Student: Which surface of the target does this antibody Fv cover?

Tutor: It covers a stretch of strand and the neighbouring helices on phosphoglycerate mutase from Streptococcus. Every structure and outcome here is computed by prediction, and none is measured in an assay.

Student: The target sequence is: MKISKNWFVRFEPNFQSSQKTILYNKLNGDLYELSEVYFDFINNINQKKEFSILIMKKYNINQSDVEQISKTILENLISLGVILND

The starting antibody, numbered sequentially along each chain, is: VH: EVQLVESGGGLVKPGGSLRLSCAASGFDFSGFFMHWVRQTPEKRLEWVATITPAGTRTYFPDSVKGRFTISRDNAKNSLYLQMNSLRAEDTAVYYCARLLLFNSSNPEDNEEVWGQGTTVTVSS VL: DIVMTQTPLSLSVTPGQPASISCKSSQRVLDFVEGNHINWYLQKPGQSPQLLIYYISNRASGVPDRFSGSGSGTDFTLKISRVEAEDVGVYYCMQTRGLLITFGGGTKVEIK

Modelled complex:
Amino acid sequence: MKISKNWFVRFEPNFQSSQKTILYNKLNGDLYELSEVYFDFINNINQKKEFSILIMKKYNINQSDVEQISKTILENLISLGVILND
Amino acid sequence: EVQLVESGGGLVKPGGSLRLSCAASGFDFSGFFMHWVRQTPEKRLEWVATITPAGTRTYFPDSVKGRFTISRDNAKNSLYLQMNSLRAEDTAVYYCARLLLFNSSNPEDNEEVWGQGTTVTVSS
Amino acid sequence: DIVMTQTPLSLSVTPGQPASISCKSSQRVLDFVEGNHINWYLQKPGQSPQLLIYYISNRASGVPDRFSGSGSGTDFTLKISRVEAEDVGVYYCMQTRGLLITFGGGTKVEIK
Repeated sequence: MKISKNWFVRFEPNFQSSQKTILYNKLNGDLYELSEVYFDFINNINQKKEFSILIMKKYNINQSDVEQISKTILENLISLGVILND
Repeated sequence: EVQLVESGGGLVKPGGSLRLSCAASGFDFSGFFMHWVRQTPEKRLEWVATITPAGTRTYFPDSVKGRFTISRDNAKNSLYLQMNSLRAEDTAVYYCARLLLFNSSNPEDNEEVWGQGTTVTVSS
Repeated sequence: DIVMTQTPLSLSVTPGQPASISCKSSQRVLDFVEGNHINWYLQKPGQSPQLLIYYISNRASGVPDRFSGSGSGTDFTLKISRVEAEDVGVYYCMQTRGLLITFGGGTKVEIK
């Protein structure tokens, strides 16, 4: 899996008193303000074990919850065109 | 004015087919996920189909998968639902909808738009 | 698959009194993830559904502050602090999980 060249991804630690993942489409200017966990996923793309360890500690969740989150984030990023599924 | 208008509903026999249309206006249609949601006579709401902005991916619940197809024509600002092998349980008011899936920095994009619905009746 | 159980099926409320509607998911909602959320809708008589509350507790544009949403885990609540005549209709909860969308069974609210 890889990030599309048409998208810019940035983590904003102090966005209006919260932590946000900014997704920007370079082609049409679309801008999304998503949960921090999206950046955690993208930053550990193709590194499922590292992502799982990080998320379980960070959000105090179990392995089953990580599997649900990973599926949700991946499906959403694919549907937006941010992730290329190859 | 942001608007969605459904058409193509009617009476059809079990096993028949029907094609619904939705005309969009007042927004950049090609930039949005589009959906069909139906309301049964018992007033239950049921998600029916989703299509990506570019039309490259489609999503369905198991209840209609394989029988229904969603498509869009971005040049005509139009959304379609092809319904085949219709059953009595498909009887509903069908809504075309732009649902809020992802938060956008543009506040106008964070609103939902629903059509007024078109009625499909599947009866012998 | 997710099941959304909504209670009660109907409410009859004296004007000015509070109302509370419950929605229970068959699976935990992990609300720190965009795309894994609970929304609330009102369908007034003769109208299409309208978004009231998104992401558990955020009021949609133009929704009065007498509407509030709360909850976590599997249990979610919509409250109306003072029911008014314009609040009659059917209320639905809805869960998104990725691109899967599931509605609750609905709660009809009437004025008595």

What happens with heavy-chain Tyr59Gln and light-chain Glu34Leu?

Tutor: The tyrosine, in CDR-H2, grazes target Ser79. The glutamate, in CDR-L1, rests against target Leu34 and Tyr38 and makes backbone hydrogen bonds to Ser35, Tyr38 and Asn76. This variant is predicted to bind worse, so the start stays. No reliable pose emerges, though leucine may suit those polar neighbours poorly.

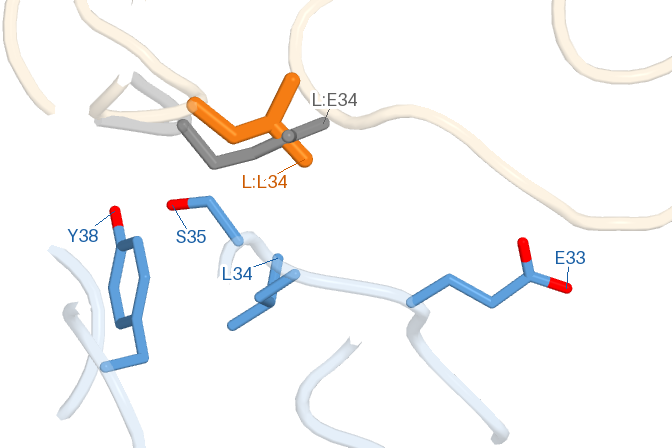
Light-chain Glu34Leu beside target Glu33, Leu34, Ser35 and Tyr38, with the old side chain gray, the new one orange and the target's residues blue. Throughout, dashed lines are the polar contacts of just the one model drawn; the text goes by what most predictions agree on, which may be fewer bonds.

Student: What about heavy-chain Asn103Lys and Asn106Arg, in CDR-H3?

Tutor: Asn103 pairs backbone to backbone with target Glu33, while Asn106 has no steady partner. The variant outperforms the start in silico, and both replacements carry forward. The lysine only brushes target Tyr32 and Glu33, and the arginine finds no lasting contact, so direct contacts explain little. Added positive charge may complement the target's acidic Asp30 and Glu33.

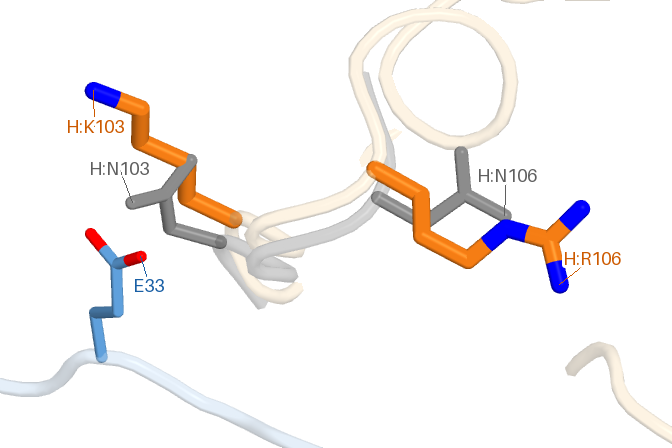
Heavy-chain Asn103Lys and Asn106Arg with target Glu33.

Student: And light-chain Phe32Ile with Leu99Tyr?

Tutor: Phe32, in CDR-L1, lies against target Val37, Tyr59, Ile61 and Ile69, its backbone bonding to Ser35. Leu99, in CDR-L3, touches target Ser79. The pair is expected to hurt greatly, and gives no dependable pose. Branched isoleucine may fit that hydrophobic patch badly, or tyrosine may crowd its site.

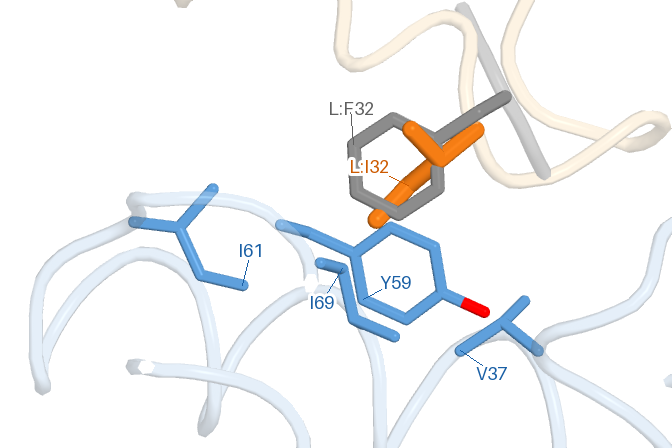
Light-chain Phe32Ile beside target Val37, Tyr59, Ile61 and Ile69.

Student: How does heavy-chain Phe102His fare with light-chain Phe32Met?

Tutor: Phe102, in CDR-H3, sits among target Tyr32, Leu34, Asn76 and Leu80, while light-chain Phe32 covers the patch just described. Predicted binding is far worse, with no trustworthy pose. Polar histidine may be a poor substitute in a largely hydrophobic site, but the methionine could also contribute.

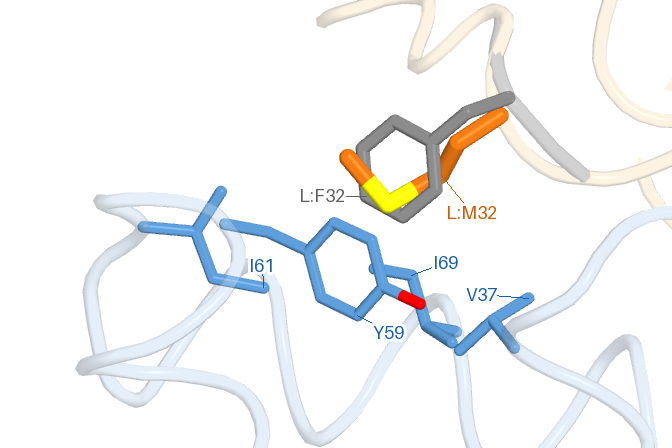
Light-chain Phe32Met with target Val37, Tyr59, Ile61 and Ile69.

Student: What of heavy-chain Tyr59His and Ser105Asn?

Tutor: In the best design so far, the tyrosine leans on target Ser79, and Ser105, in CDR-H3, on target Leu31. This variant underperforms in silico. Asparagine keeps its contact, but histidine hardly reaches target Ser79, and light-chain Asn36 loses a hydrogen bond to target Gln68. The smaller ring may loosen the packing.

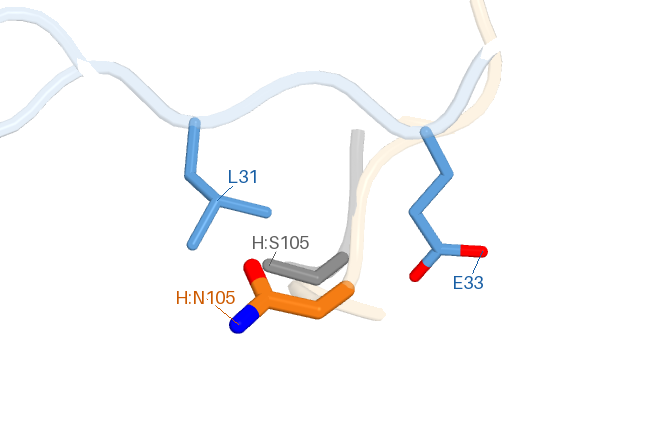
Heavy-chain Ser105Asn beside target Leu31 and Glu33.

Student: Suppose heavy-chain Phe33Asn comes with light-chain Leu99Ser?

Tutor: Phe33, in CDR-H1, covers target Ser79 and Leu80, and the leucine also meets Ser79. These replacements are expected to hurt. The pose is uncertain, but two smaller, polar side chains plausibly leave that part of the helix less well covered.

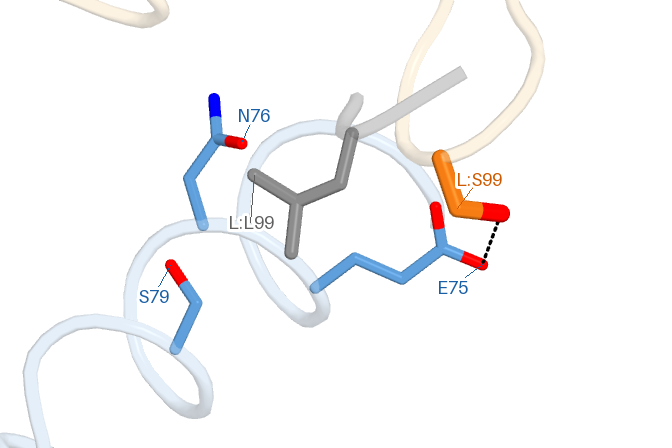
Light-chain Leu99Ser near target Glu75, Asn76 and Ser79.

Student: And heavy-chain Phe102Val with light-chain Leu30Tyr?

Tutor: Phe102 occupies its site between target Tyr32 and Leu80, and Leu30, in CDR-L1, contacts target Asp65, Gln68 and Ile69. The variant is predicted to bind far worse and cannot be placed reliably. Both variants lacking Phe102 fare badly, suggesting that its large nonpolar ring matters, though neither changes it alone.

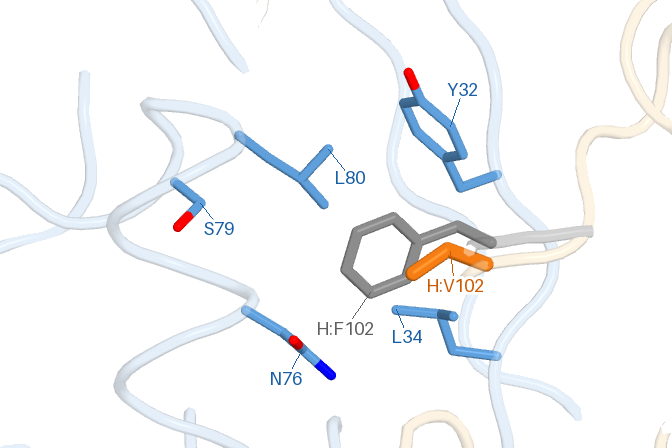
Heavy-chain Phe102Val among target Tyr32, Leu34, Asn76, Ser79 and Leu80.

Student: What do heavy-chain Thr52Asn and light-chain Glu34Asp do?

Tutor: Thr52, in CDR-H2, touches target Ser79. The glutamate lies against target Leu34, Ser35 and Tyr38, with hydrogen bonds to Ser35, Tyr38 and Asn76. This pair is expected to help greatly, and both are kept. Asparagine adds a hydrogen bond to the backbone of target Ser79, while aspartate retains backbone bonds to target Ser35 and Tyr38. Heavy-chain Arg57 gains a salt bridge to target Glu75, and heavy-chain Ser105 pairs with the backbone of target Leu31. The new amide and shorter acid may together let the loops settle more closely.

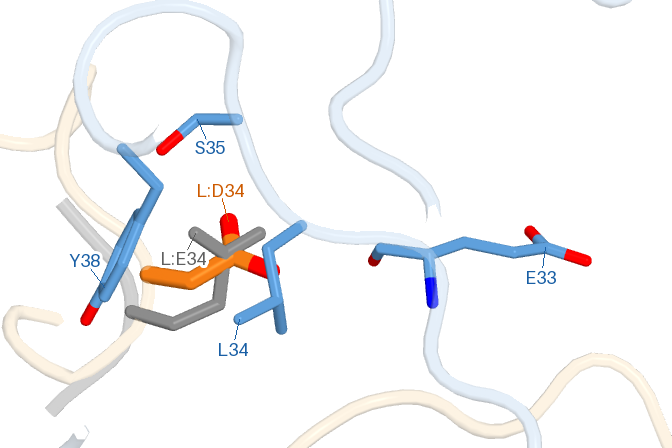
Light-chain Glu34Asp beside target Glu33, Leu34, Ser35 and Tyr38.

Student: How about heavy-chain Phe33Pro and Arg106Asn?

Tutor: Phe33 covers target Ser79 and Leu80. Arg106 now forms a salt bridge with target Asp30 and bonds to the backbone of Gly29. The variant underperforms severely in silico. Proline only skims target Ser79, asparagine has no stable partner, and heavy-chain Lys103 and Ser104 lose bonds to target Glu33 and Leu31. Lost helix packing and a loosened CDR-H3 could both contribute.

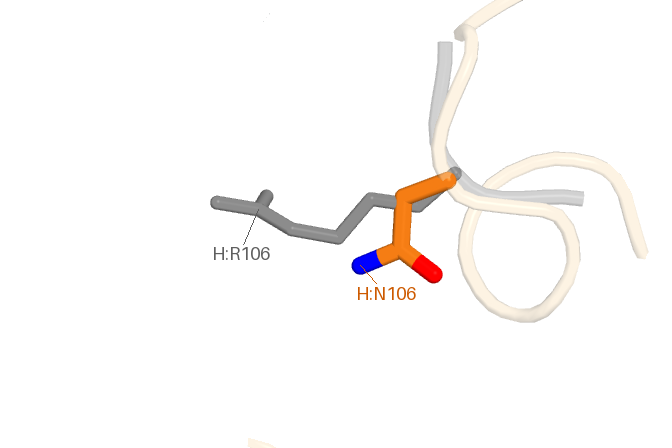
Heavy-chain Arg106Asn, with the old binder laid onto the new pose and no target residue close enough to draw.

Student: What follows from heavy-chain Gly31Arg and light-chain Arg97Gln?

Tutor: Gly31, in CDR-H1, scarcely meets target Asp30 and Tyr32, while Arg97, in CDR-L3, touches and hydrogen-bonds to target Gln68. The variant is predicted to bind far better and becomes the best design so far. The new arginine makes a salt bridge with target Asp30, whereas glutamine merely grazes Gln68. That new charge pair probably outweighs the lost bond, although neither replacement appears alone.

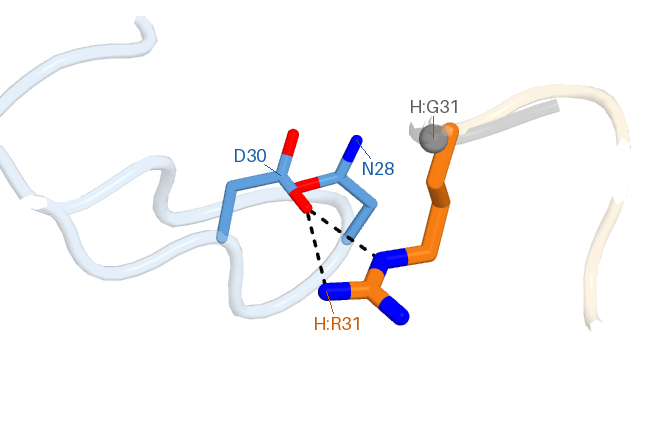
Heavy-chain Gly31Arg near target Asn28 and Asp30.

Student: And heavy-chain Arg31Thr with light-chain Leu30His?

Tutor: Arg31 holds that salt bridge, and Leu30 rests on target Asp65 and Ile69. Together the replacements are expected to hurt badly. Threonine touches target Asp30 but cannot pair with its charge, while histidine keeps leucine's neighbours. This again suggests that the bridge matters, though a polar ring against target Ile69 may also cost something.

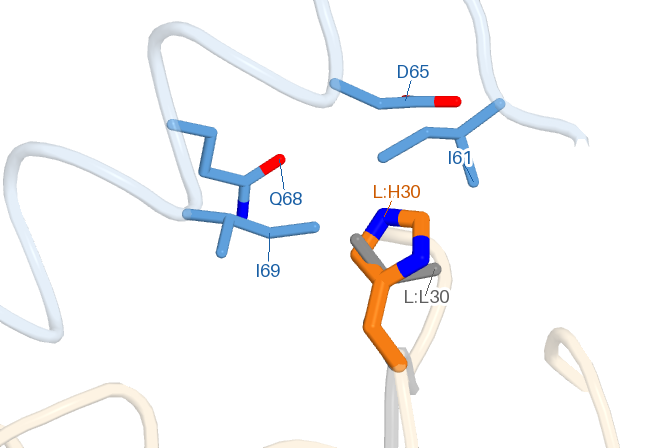
Light-chain Leu30His beside target Ile61, Asp65, Gln68 and Ile69.

Student: What about heavy-chain Lys103Arg and light-chain Phe32Pro?

Tutor: Lys103 holds target Glu33 through a backbone bond and a salt bridge. Phe32 covers its hydrophobic patch and bonds to target Ser35. Predicted binding is about the same, so neither replacement is kept. Arginine preserves both links, though near the like charge of target Lys20. Proline, lacking a backbone NH, loses the Ser35 bond but meets the same patch. An aromatic ring therefore seems dispensable here, and the losses with isoleucine and methionine may reflect their shapes or their accompanying replacements.

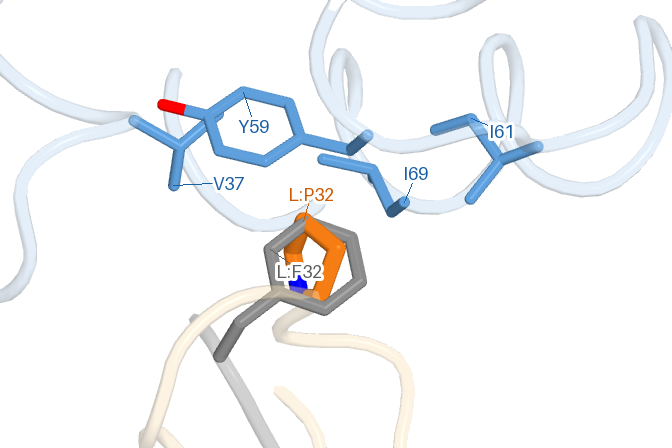
Light-chain Phe32Pro with target Val37, Tyr59, Ile61 and Ile69.

Student: How do heavy-chain Asn52Met and Pro53Asn compare?

Tutor: Asn52 bonds to the backbone of target Ser79, which its CDR-H2 neighbour Pro53 only brushes. This variant is predicted to bind far worse. Methionine still touches that serine but loses the bond, and the new asparagine only grazes target Asp30 and Ser79. The bridge from heavy-chain Arg57 to target Glu75 also goes. Losing the amide, proline's rigidity or both may unsettle the loop.

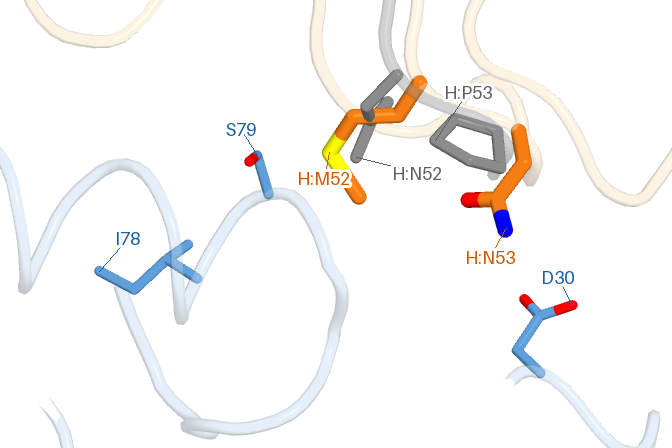
Heavy-chain Asn52Met and Pro53Asn near target Asp30, Ile78 and Ser79.

Student: And heavy-chain Ser104Trp with Arg106Thr?

Tutor: These CDR-H3 residues hydrogen-bond to the target backbone, Ser104 at Leu31 and Arg106 at Gly29. In silico, the variant underperforms. Tryptophan lies against target Asp30 and Tyr32, threonine has no consistent contact, and both bonds disappear. Extra bulk apparently does not repay the lost polar links.

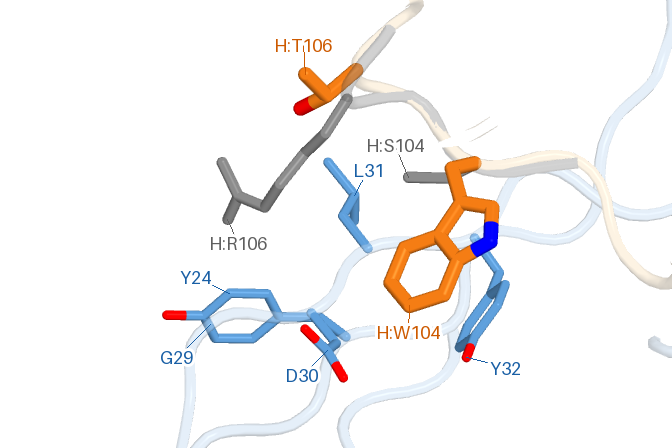
Heavy-chain Ser104Trp and Arg106Thr with target Tyr24, Gly29, Asp30, Leu31 and Tyr32.

Student: What happens with heavy-chain Asn52His and Ser105Val?

Tutor: Asn52 has its bond to target Ser79, while Ser105 pairs with the backbone of target Leu31 and bonds to Glu33. The combination is expected to hurt. Valine keeps the backbone pairing and touches target Phe15, Leu31 and Glu33, but lacks a hydroxyl to bond with. Histidine hardly reaches target Ser79 and Leu80, and heavy-chain Arg57 and Tyr59 lose their polar links to target Glu75. Those losses probably outweigh the added packing.

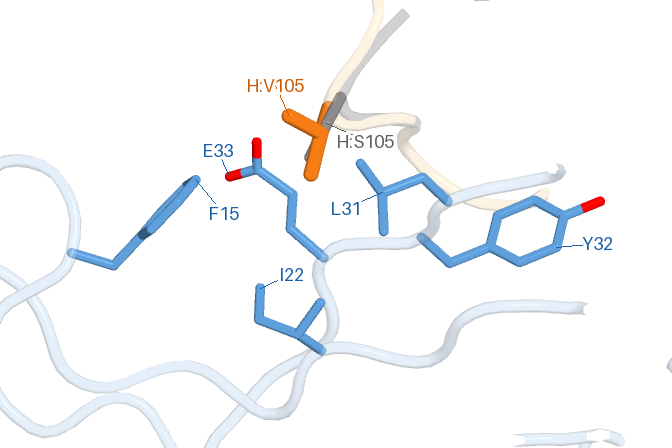
Heavy-chain Ser105Val among target Phe15, Ile22, Leu31, Tyr32 and Glu33.

Student: What of light-chain Arg28His and Leu99Thr?

Tutor: Arg28, in CDR-L1, forms a salt bridge with target Asp65, while Leu99 now only skims target Glu75, Asn76 and Ser79. The variant is predicted to bind worse. Histidine just brushes target Gln68, and threonine remains marginal, so the missing salt bridge is the likelier cause.

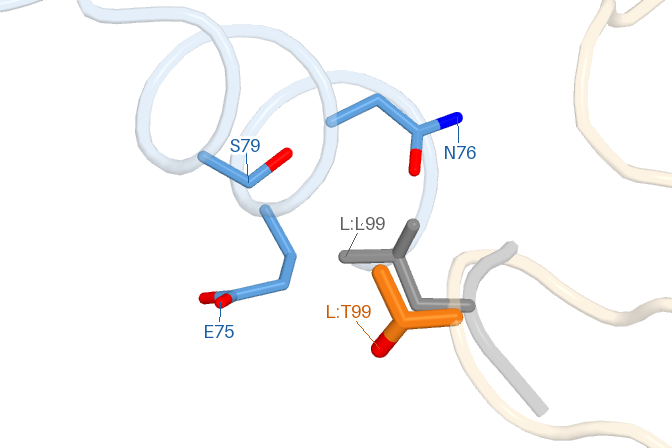
Light-chain Leu99Thr near target Glu75, Asn76 and Ser79.

Student: Which design ranks highest overall?

Tutor: It carries heavy-chain Gly31Arg, Thr52Asn, Asn103Lys and Asn106Arg with light-chain Glu34Asp and Arg97Gln. It is predicted to bind far better than the start, with a confidently modelled interface. Its sequence is: VH: EVQLVESGGGLVKPGGSLRLSCAASGFDFSRFFMHWVRQTPEKRLEWVATINPAGTRTYFPDSVKGRFTISRDNAKNSLYLQMNSLRAEDTAVYYCARLLLFKSSRPEDNEEVWGQGTTVTVSS VL: DIVMTQTPLSLSVTPGQPASISCKSSQRVLDFVDGNHINWYLQKPGQSPQLLIYYISNRASGVPDRFSGSGSGTDFTLKISRVEAEDVGVYYCMQTQGLLITFGGGTKVEIK

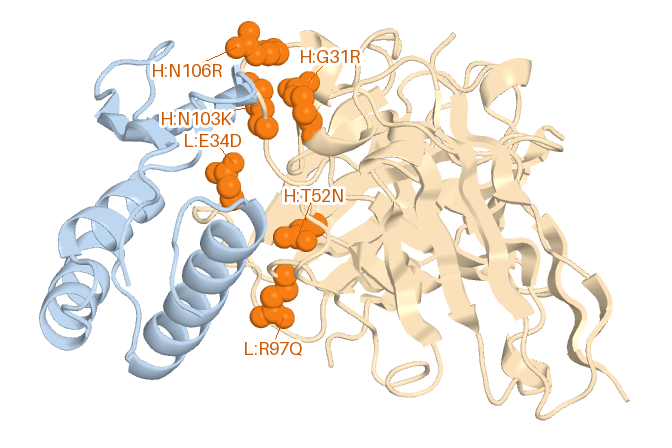
The whole final complex, with the target pale blue, the binder pale orange and side chains that differ from the start as orange spheres.

Student: So what does this target want from a binder?

Tutor: The predictions favor positive side chains facing its acids: heavy-chain Arg31, Lys103 and Arg57 opposite target Asp30, Glu33 and Glu75, respectively, and light-chain Arg28 opposite target Asp65. They also favor nonpolar cover, with heavy-chain Phe33 and Phe102 around target Leu80, and light-chain Leu30, Phe32 and Val33 around target Ile69. Proline appears tolerable at light-chain position 32.

Hydrogen bonds complete the modelled fit: heavy-chain Asn52 to target Ser79, light-chain Asp34 to target Ser35 and Tyr38, and heavy-chain Ser104, Ser105 and Arg106 to the target backbone at Leu31 and Gly29. The predictions argue against removing those salt bridges, shrinking the heavy-chain phenylalanines, or trading small hydrogen-bonding side chains for hydrophobic bulk. Because the replacements come in pairs, each preference at a single position remains an inference.